# A minibinder against sarcosine oxidase subunit gamma

An arginine on a target loop stands out at this site, held between two acidic side chains of the binder and flanked by nonpolar ones. The target is sarcosine oxidase subunit gamma from an unclassified Sphingomonas, possibly a single domain of it, and the binder has 63 residues. All structures and effects on binding described here are computed, not measured.

Target sequence: MREETALPPWCRIDRDLRITKIQLRAAPDAAQRLAALLGVAAPAPCRFAMTDTHILAAMAPGEWLLLSSDANAELTASGIEAALCGETALILDVTPGVVALRLTGASATACLAAYTALDLRDAAMPTGSAVRTRFGDFGVFVARTSDAPDYLLIADQSYAPYLLTLIVRSELHTHR

Starting binder: GRSSREAKRKFVDQLEEEVDELVRDHPDDEEEREDLIDFLENNREQFSDEEQYEDLIDRLRNA

Predicted starting complex, target first:
Amino acid sequence: MREETALPPWCRIDRDLRITKIQLRAAPDAAQRLAALLGVAAPAPCRFAMTDTHILAAMAPGEWLLLSSDANAELTASGIEAALCGETALILDVTPGVVALRLTGASATACLAAYTALDLRDAAMPTGSAVRTRFGDFGVFVARTSDAPDYLLIADQSYAPYLLTLIVRSELHTHR
Amino acid sequence: GRSSREAKRKFVDQLEEEVDELVRDHPDDEEEREDLIDFLENNREQFSDEEQYEDLIDRLRNA
Repeated sequence: MREETALPPWCRIDRDLRITKIQLRAAPDAAQRLAALLGVAAPAPCRFAMTDTHILAAMAPGEWLLLSSDANAELTASGIEAALCGETALILDVTPGVVALRLTGASATACLAAYTALDLRDAAMPTGSAVRTRFGDFGVFVARTSDAPDYLLIADQSYAPYLLTLIVRSELHTHR
Repeated sequence: GRSSREAKRKFVDQLEEEVDELVRDHPDDEEEREDLIDFLENNREQFSDEEQYEDLIDRLRNA
């Protein structure tokens, strides 16, 4: 509400993403099947693969996060069901339960450095990195999507007002 | 929303079936029991019935 109009130019809420959590029991070739659905190679742990319309992140053993545009949501859901047919899997649309932010540039890096323990240098967190970490007192997902740098930050919706407050505070301390 | 609860119920039912099969058919497979325990613990939040969760864990630990 008020925080949206006060957000710094390097931070915007992305309302066009659909976010699917996938929990998968003991199916090693399932990663290849999910990646094949998107026409990409399966990402290594703590990495993501990206197309124009999707991000597939390998979070932990058996845990995946798949981000897609709203336009692709139904086809993506059907494809995931087919690719994981016969497996013990949870496929869950978590979009209404999270907030997704696009963070851009050196100011975004400074903000993440202020509130996370991540080493954000290029060698430590190169483009393609996908990690779960703490931002202040709560858990977030962070992906580095470009060398610019650009980041995607996803948090539980219940933390959205607090998260936005911390971002505004970061801007006040790092005007440069 | 409603489909979220259905997806979780299906998932939990499948996990219970896996526990049943493991305990019944492969009682000596300690590695698979530990793997399944770890998986259940990582997915504890998906269970709406805490007693069901604890029972599955206990059955694996006591197999």

The arginine is the target's Arg25. It forms salt bridges with the binder's Glu18 and Glu32, and the binder's Leu36 and Phe39 lie against it. The binder's first helix also covers target residues Thr88, Ala89 and Leu90, while its second reaches a target strand carrying Lys21, Gln23 and Leu24.

Each design makes two replacements in the binder and is compared with the working design, the best so far, which is initially the starting binder.

## L36W/F39Y

L36W/F39Y is predicted to destabilize the complex severely. In the binder's second helix, Leu36 rests on target Arg25, and Phe39 on target Leu24 and Arg25. The variant has no reliable pose. An indole and an added hydroxyl may crowd this patch, though their effects cannot be separated.

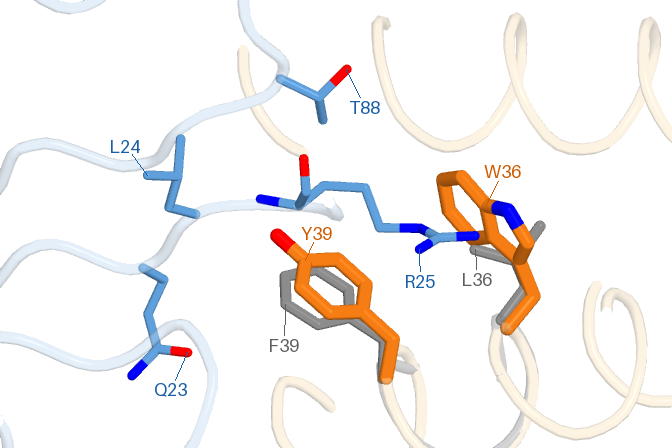
L36W and F39Y overlaid on the earlier pose near target Gln23, Leu24, Arg25 and Thr88, with old side chains gray, new ones orange and target residues blue. In every panel, a dashed line is a polar contact in that particular model; the discussion ignores those that don't recur across predictions.

## K8I/N43S

With K8I/N43S, predicted binding is essentially unchanged, and the working design stays. In the first helix, Ile8 only grazes target Leu90 and Leu92, as Lys8 does. In the second, Ser43 keeps Asn43's hydrogen bond to target Gln23 but loses its packing. A new hydrogen bond from binder Gln46 to the same glutamine may compensate.

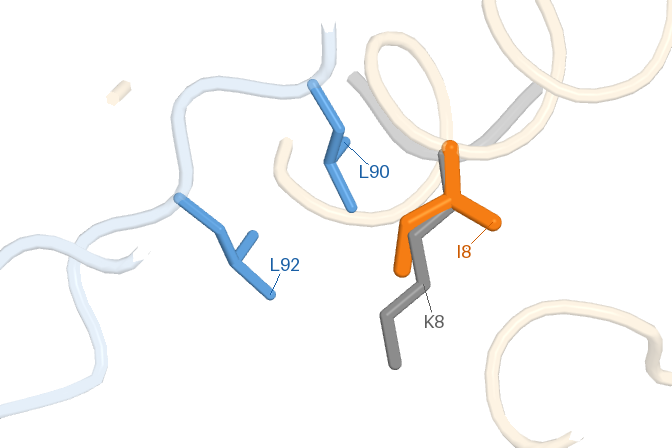
K8I beside target Leu90 and Leu92.

## K8H/L36F

K8H/L36F is a poorer predicted binder. His8 sits more fully on target Leu90 and Leu92 than the lysine does, and Phe36 takes over the leucine's contact with target Arg25. These contacts do not explain the decline.

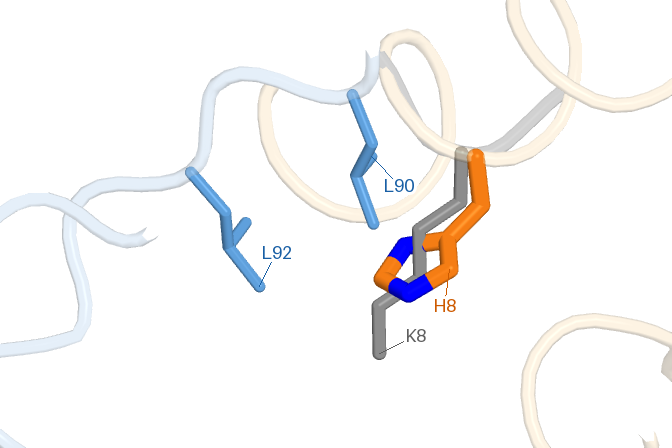
K8H with target Leu90 and Leu92.

## L15N/N43P

Predicted stability falls sharply with L15N/N43P. The binder's Leu15 normally lies on target Thr88, and its Asn43 hydrogen-bonds to target Gln23, but the variant cannot be placed with confidence. Asparagine removes nonpolar surface from the first helix, and proline, lacking a backbone NH, may distort the second.

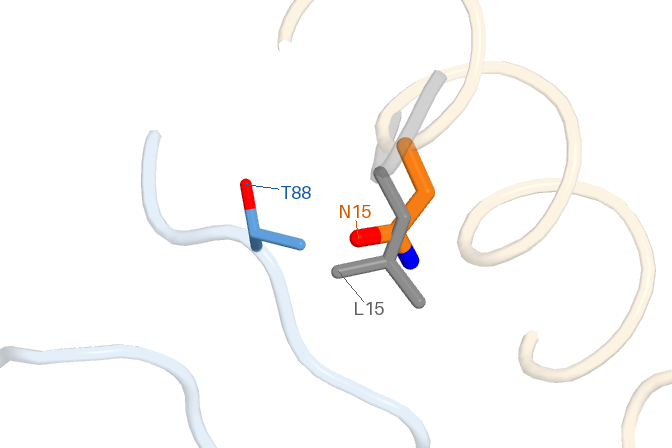
L15N superimposed on the earlier pose, next to target Thr88.

## F11M/E45K

F11M/E45K is predicted to destabilize the complex. Binder Phe11 spans target Thr88, Ala89 and Leu90, and binder Glu45 pairs with target Lys21. The variant's position is uncertain. Flexible methionine may cover that surface less well than a ring, and Lys45 would put like charges in place of a salt bridge.

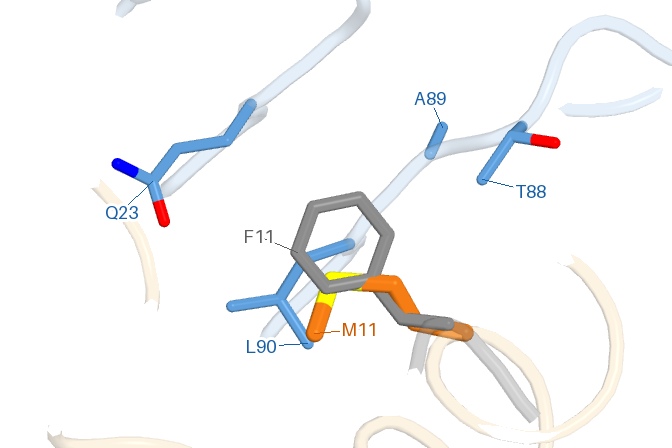
F11M among target Gln23, Thr88, Ala89 and Leu90.

## K8S/E18Y

The K8S/E18Y design is a much poorer predicted binder, and no dependable pose emerges. Binder Lys8 has only marginal contact with target Leu90 and Leu92, whereas Glu18 makes a salt bridge with target Arg25 and a hydrogen bond to target Thr88. Exchanging that carboxylate for a bulky, neutral ring is the likelier cause.

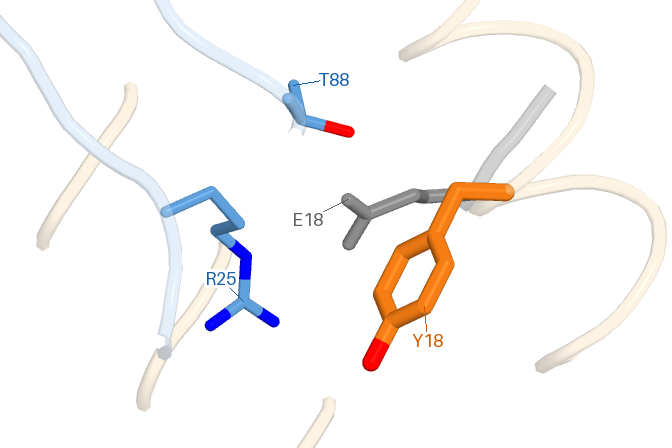
E18Y laid onto the earlier pose, with target Arg25 and Thr88.

## L15N/E45D

Together, L15N and E45D lower the predicted stability of the complex. Asn15 scarcely reaches target Thr88, and the shorter Asp45 loses the salt bridge to target Lys21. Binder Arg2 gains a salt bridge with target Glu81, apparently too little to offset this. The decline is milder than with L15N/N43P, suggesting that Pro43 is more costly than Asp45.

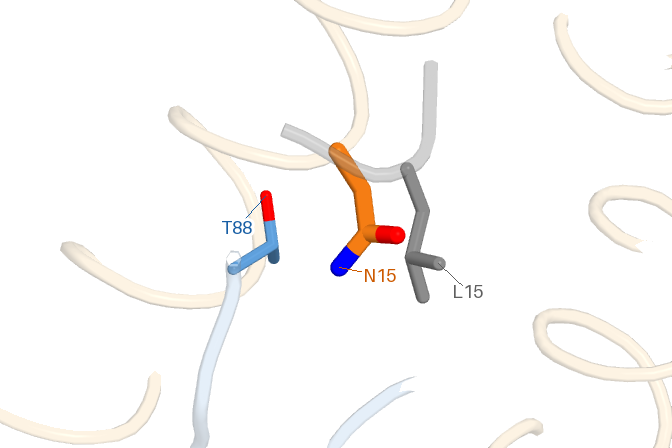
L15N beside target Thr88.

## F11Y/Q14E

F11Y/Q14E is predicted to destabilize the complex greatly. Binder Phe11 and Gln14 both rest on target Thr88, with the ring extending over target Ala89 and Leu90. The variant has no trustworthy pose. Its new hydroxyl and charge may be costly to bury, and the charge could be repelled by nearby target Glu87.

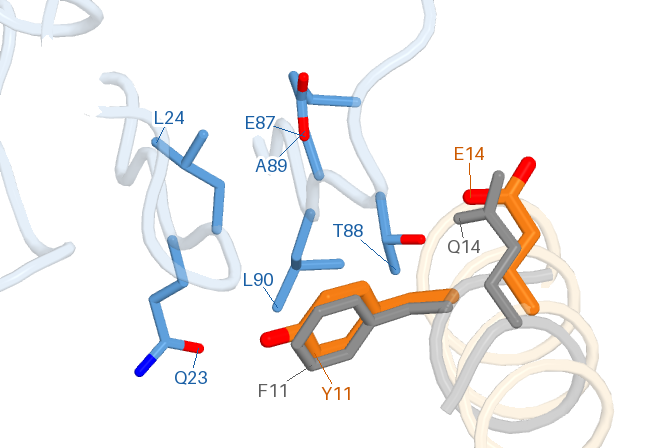
F11Y and Q14E with target Gln23, Leu24, Glu87, Thr88, Ala89 and Leu90.

## K8R/L36F

K8R/L36F leaves predicted stability about where it is and is not kept. Arg8 lies on target Leu92, and Phe36 preserves the contact with target Arg25. Binder Leu15 gains packing against that arginine, and binder Glu18 against target Thr88. This design differs from K8H/L36F only at position 8, so arginine is favored over histidine there, at least alongside Phe36.

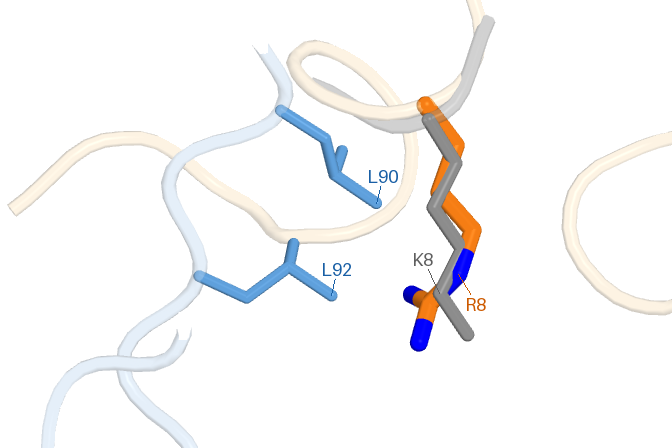
K8R near target Leu90 and Leu92.

## N42Q/E51G

N42Q/E51G is predicted to stabilize the complex and becomes the working design. Asn42, in the binder's second helix, has no lasting target contact. Glutamine, one methylene longer, hydrogen-bonds to target Gln23 and the backbone of target Pro61. Position 51, in the third helix, has no steady contact before or after. The extra reach of Gln42 is a plausible explanation, although neither replacement is tested alone.

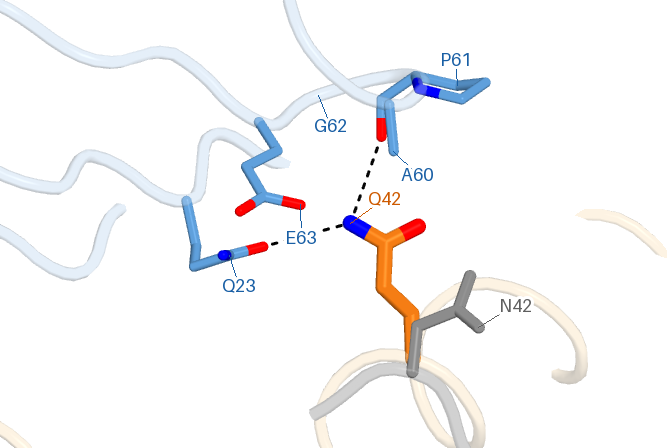
N42Q with target Gln23, Ala60, Pro61, Gly62 and Glu63.

## K8Q/L15E

K8Q/L15E gives a far poorer predicted binder. In the working design, Lys8 now packs against target Leu90 and Leu92, and Leu15 against target Thr88. The variant cannot be positioned reliably. Glu15 would put a charge on a nonpolar contact, close to the binder's own Glu18, which may be the larger problem.

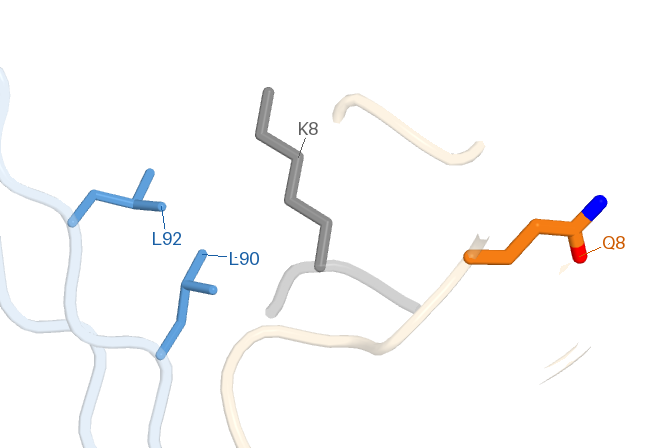
K8Q overlaid on the earlier pose beside target Leu90 and Leu92.

## F39L/Q46M

A large predicted destabilization follows from F39L/Q46M. Binder Phe39 now covers target Gln23, Leu24 and Arg25, while binder Gln46 leans on target Leu90. No convincing pose remains. Both new side chains are nonpolar, so hydrophobicity alone seems insufficient, and leucine may lack the breadth of the ring.

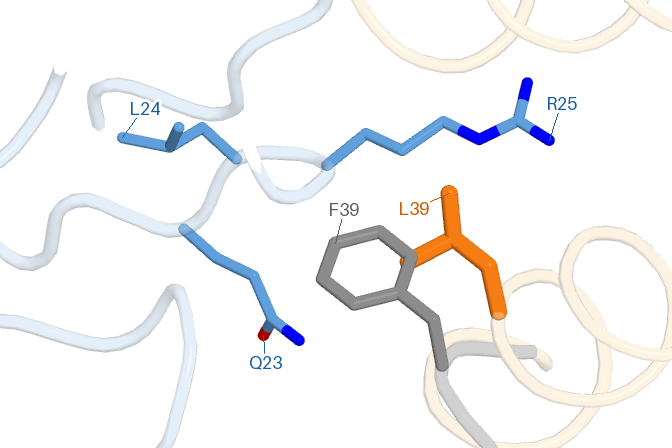
F39L against target Gln23, Leu24 and Arg25.

## E18Y/L36Q

E18Y/L36Q is predicted to be strongly destabilizing and leaves the binder's placement unresolved. Both positions face target Arg25. Tyr18 cannot supply the glutamate's salt bridge and may lose its hydrogen bond to target Thr88. Gln36 offers a polar amide where leucine provides nonpolar packing, so the arginine probably loses support on two sides.

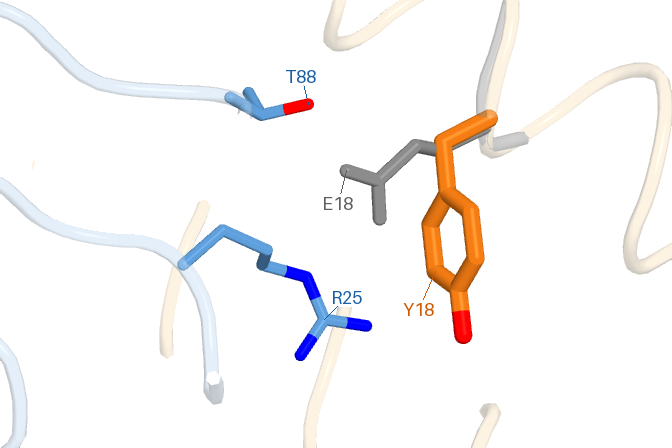
E18Y placed on the earlier pose near target Arg25 and Thr88.

## E18D/N43L

The E18D/N43L pair makes a much poorer predicted binder. Asp18 keeps the salt bridge to target Arg25 and the hydrogen bond to target Thr88, but no longer packs on the arginine. Leu43 lies against target Gln23, as Asn43 does.

Nearby contacts rearrange. Binder Gln42 loses its hydrogen bond to target Gln23, and binder Gln46 leaves target Leu90 to hydrogen-bond with target Lys21 and Gln23. Binder Phe47 picks up the Leu90 contact. Leucine may unsettle this polar cluster, though the contacts do not clearly account for so large a drop.

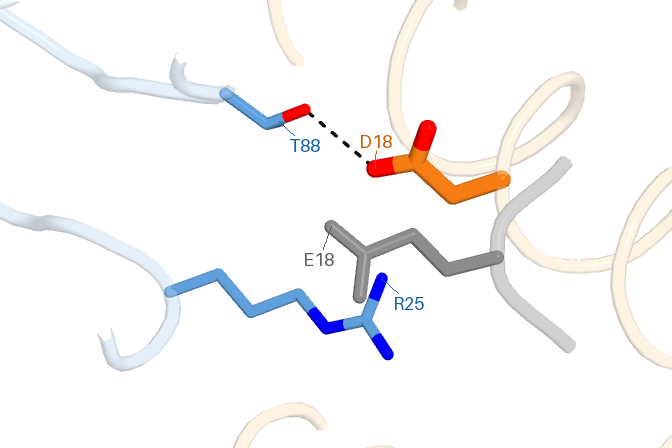
E18D with target Arg25 and Thr88.

## L15I/E45K

With L15I/E45K, the complex is predicted to be less stable. The β-branched Ile15 makes only glancing contact with target Thr88, and Lys45 loses the glutamate's already faint contact with target Lys21. Binder Gln14 gains a hydrogen bond to the backbone of target Ala89. However, binder Gln42 loses its bonds to target Gln23 and Pro61, and binder Phe39 slips off Gln23, which probably outweighs the gain.

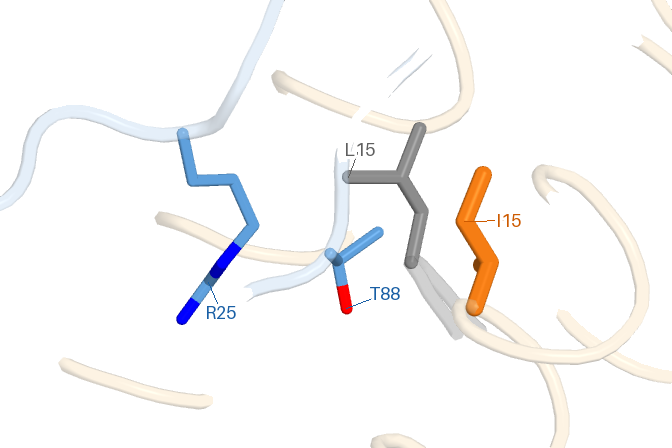
L15I near target Arg25 and Thr88.

## Q14K/L36V

Q14K/L36V is predicted to destabilize the complex substantially. Lys14 still rests on target Thr88, and Val36 on target Arg25. The losses lie further along the second helix, where Gln42 gives up its hydrogen bonds to target Gln23 and Pro61, and Asn43 stops packing on Gln23. Valine, smaller and less suited to helices than leucine, may shift this helix, but Lys14 could also contribute.

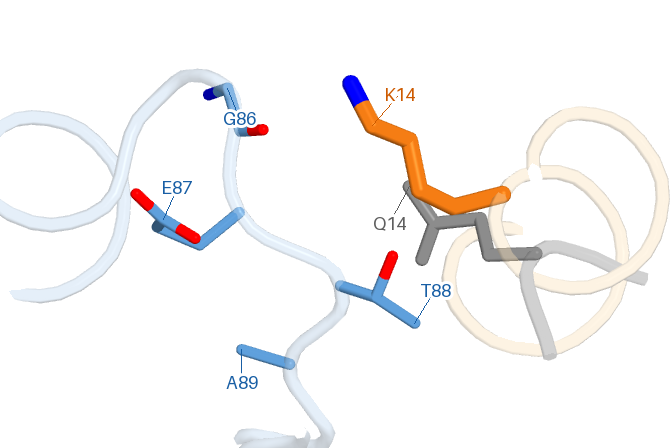
Q14K alongside target Gly86, Glu87, Thr88 and Ala89.

## A7K/E18D

A7K/E18D is a better predicted binder and is carried forward as the working design. Ala7, in the first helix, only brushes target Leu90 and Leu92. Lys7 reaches much further, forming a salt bridge with target Glu81, hydrogen-bonding to the backbone of target Ile91 and packing on target Leu92. Asp18 retains all of the glutamate's contacts with target Arg25 and Thr88, and binder Phe39 adds contact with target Gly62.

Lys7 is the likely source of the gain, though it is not tested alone. Aspartate can evidently serve at position 18, which casts more suspicion on Leu43 in E18D/N43L.

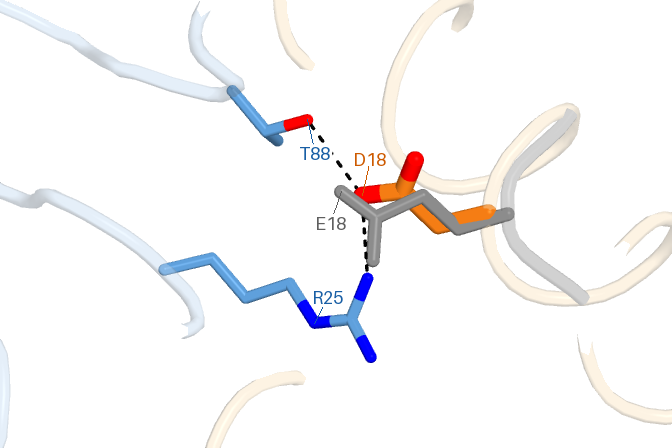
E18D beside target Arg25 and Thr88.

## L15T/D18Y

Predicted binding is far weaker with L15T/D18Y, and the pose becomes unreliable. Binder Leu15 and Asp18 both meet target Thr88, and Asp18 also pairs with target Arg25. Threonine shrinks the nonpolar contact and tyrosine removes the charge. Every design containing Tyr18 fares this way, consistent with a need for an acid here.

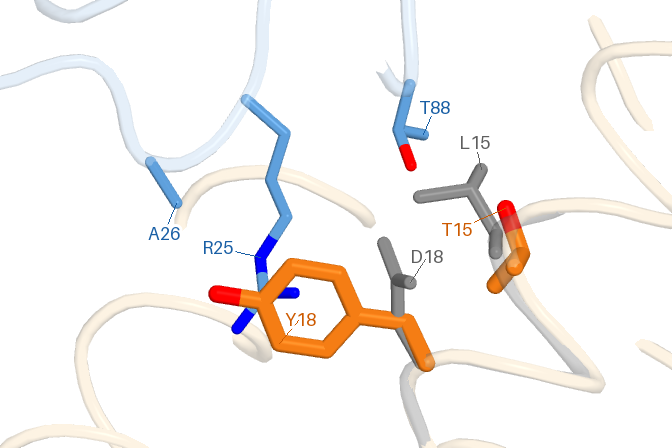
L15T and D18Y superimposed on the earlier pose, with target Arg25, Ala26 and Thr88.

## The resulting binder

The best design overall carries A7K/E18D/N42Q/E51G. It is a far better predicted binder than the starting sequence, and its interface is modelled with confidence.

Final binder: GRSSREKKRKFVDQLEEDVDELVRDHPDDEEEREDLIDFLEQNREQFSDEGQYEDLIDRLRNA

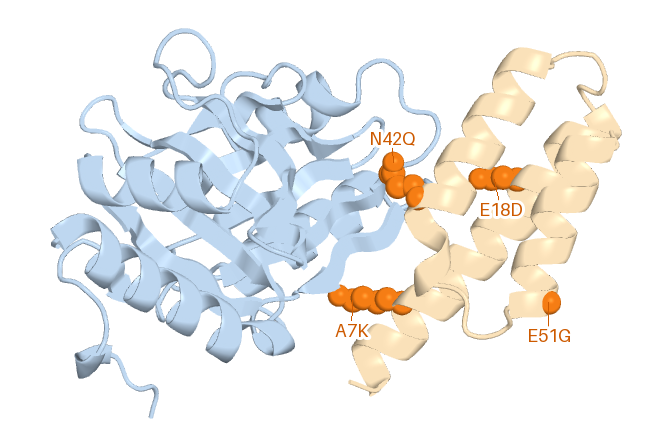
The whole final complex, with the target pale blue, the binder pale orange and side chains that differ from the start as orange spheres.

## What this target wants

The predictions favor surrounding target Arg25 with acids and nonpolar packing. On the binder, this means aspartate or glutamate at position 18, Glu32 (never varied), leucine or possibly phenylalanine at 36, and Phe39. Across target Thr88 to Leu90, they favor keeping the binder's Phe11, Gln14, Leu15 and Gln46.

The predicted gains come with longer side chains that reach polar partners: binder Lys7 to target Glu81 and the Ile91 backbone, and binder Gln42 to target Gln23 and the Pro61 backbone. A small polar residue at binder position 43 suits target Gln23, and binder Glu45 complements target Lys21. Binder position 8 appears to accept lysine, arginine or isoleucine.

Because replacements come in pairs, individual effects remain inferences. With that caution, the predictions argue against Tyr18, polar or β-branched residues at 15, proline or leucine at 43, lysine at 45, and replacing either Phe11 or Phe39 of the binder, even with a similar side chain.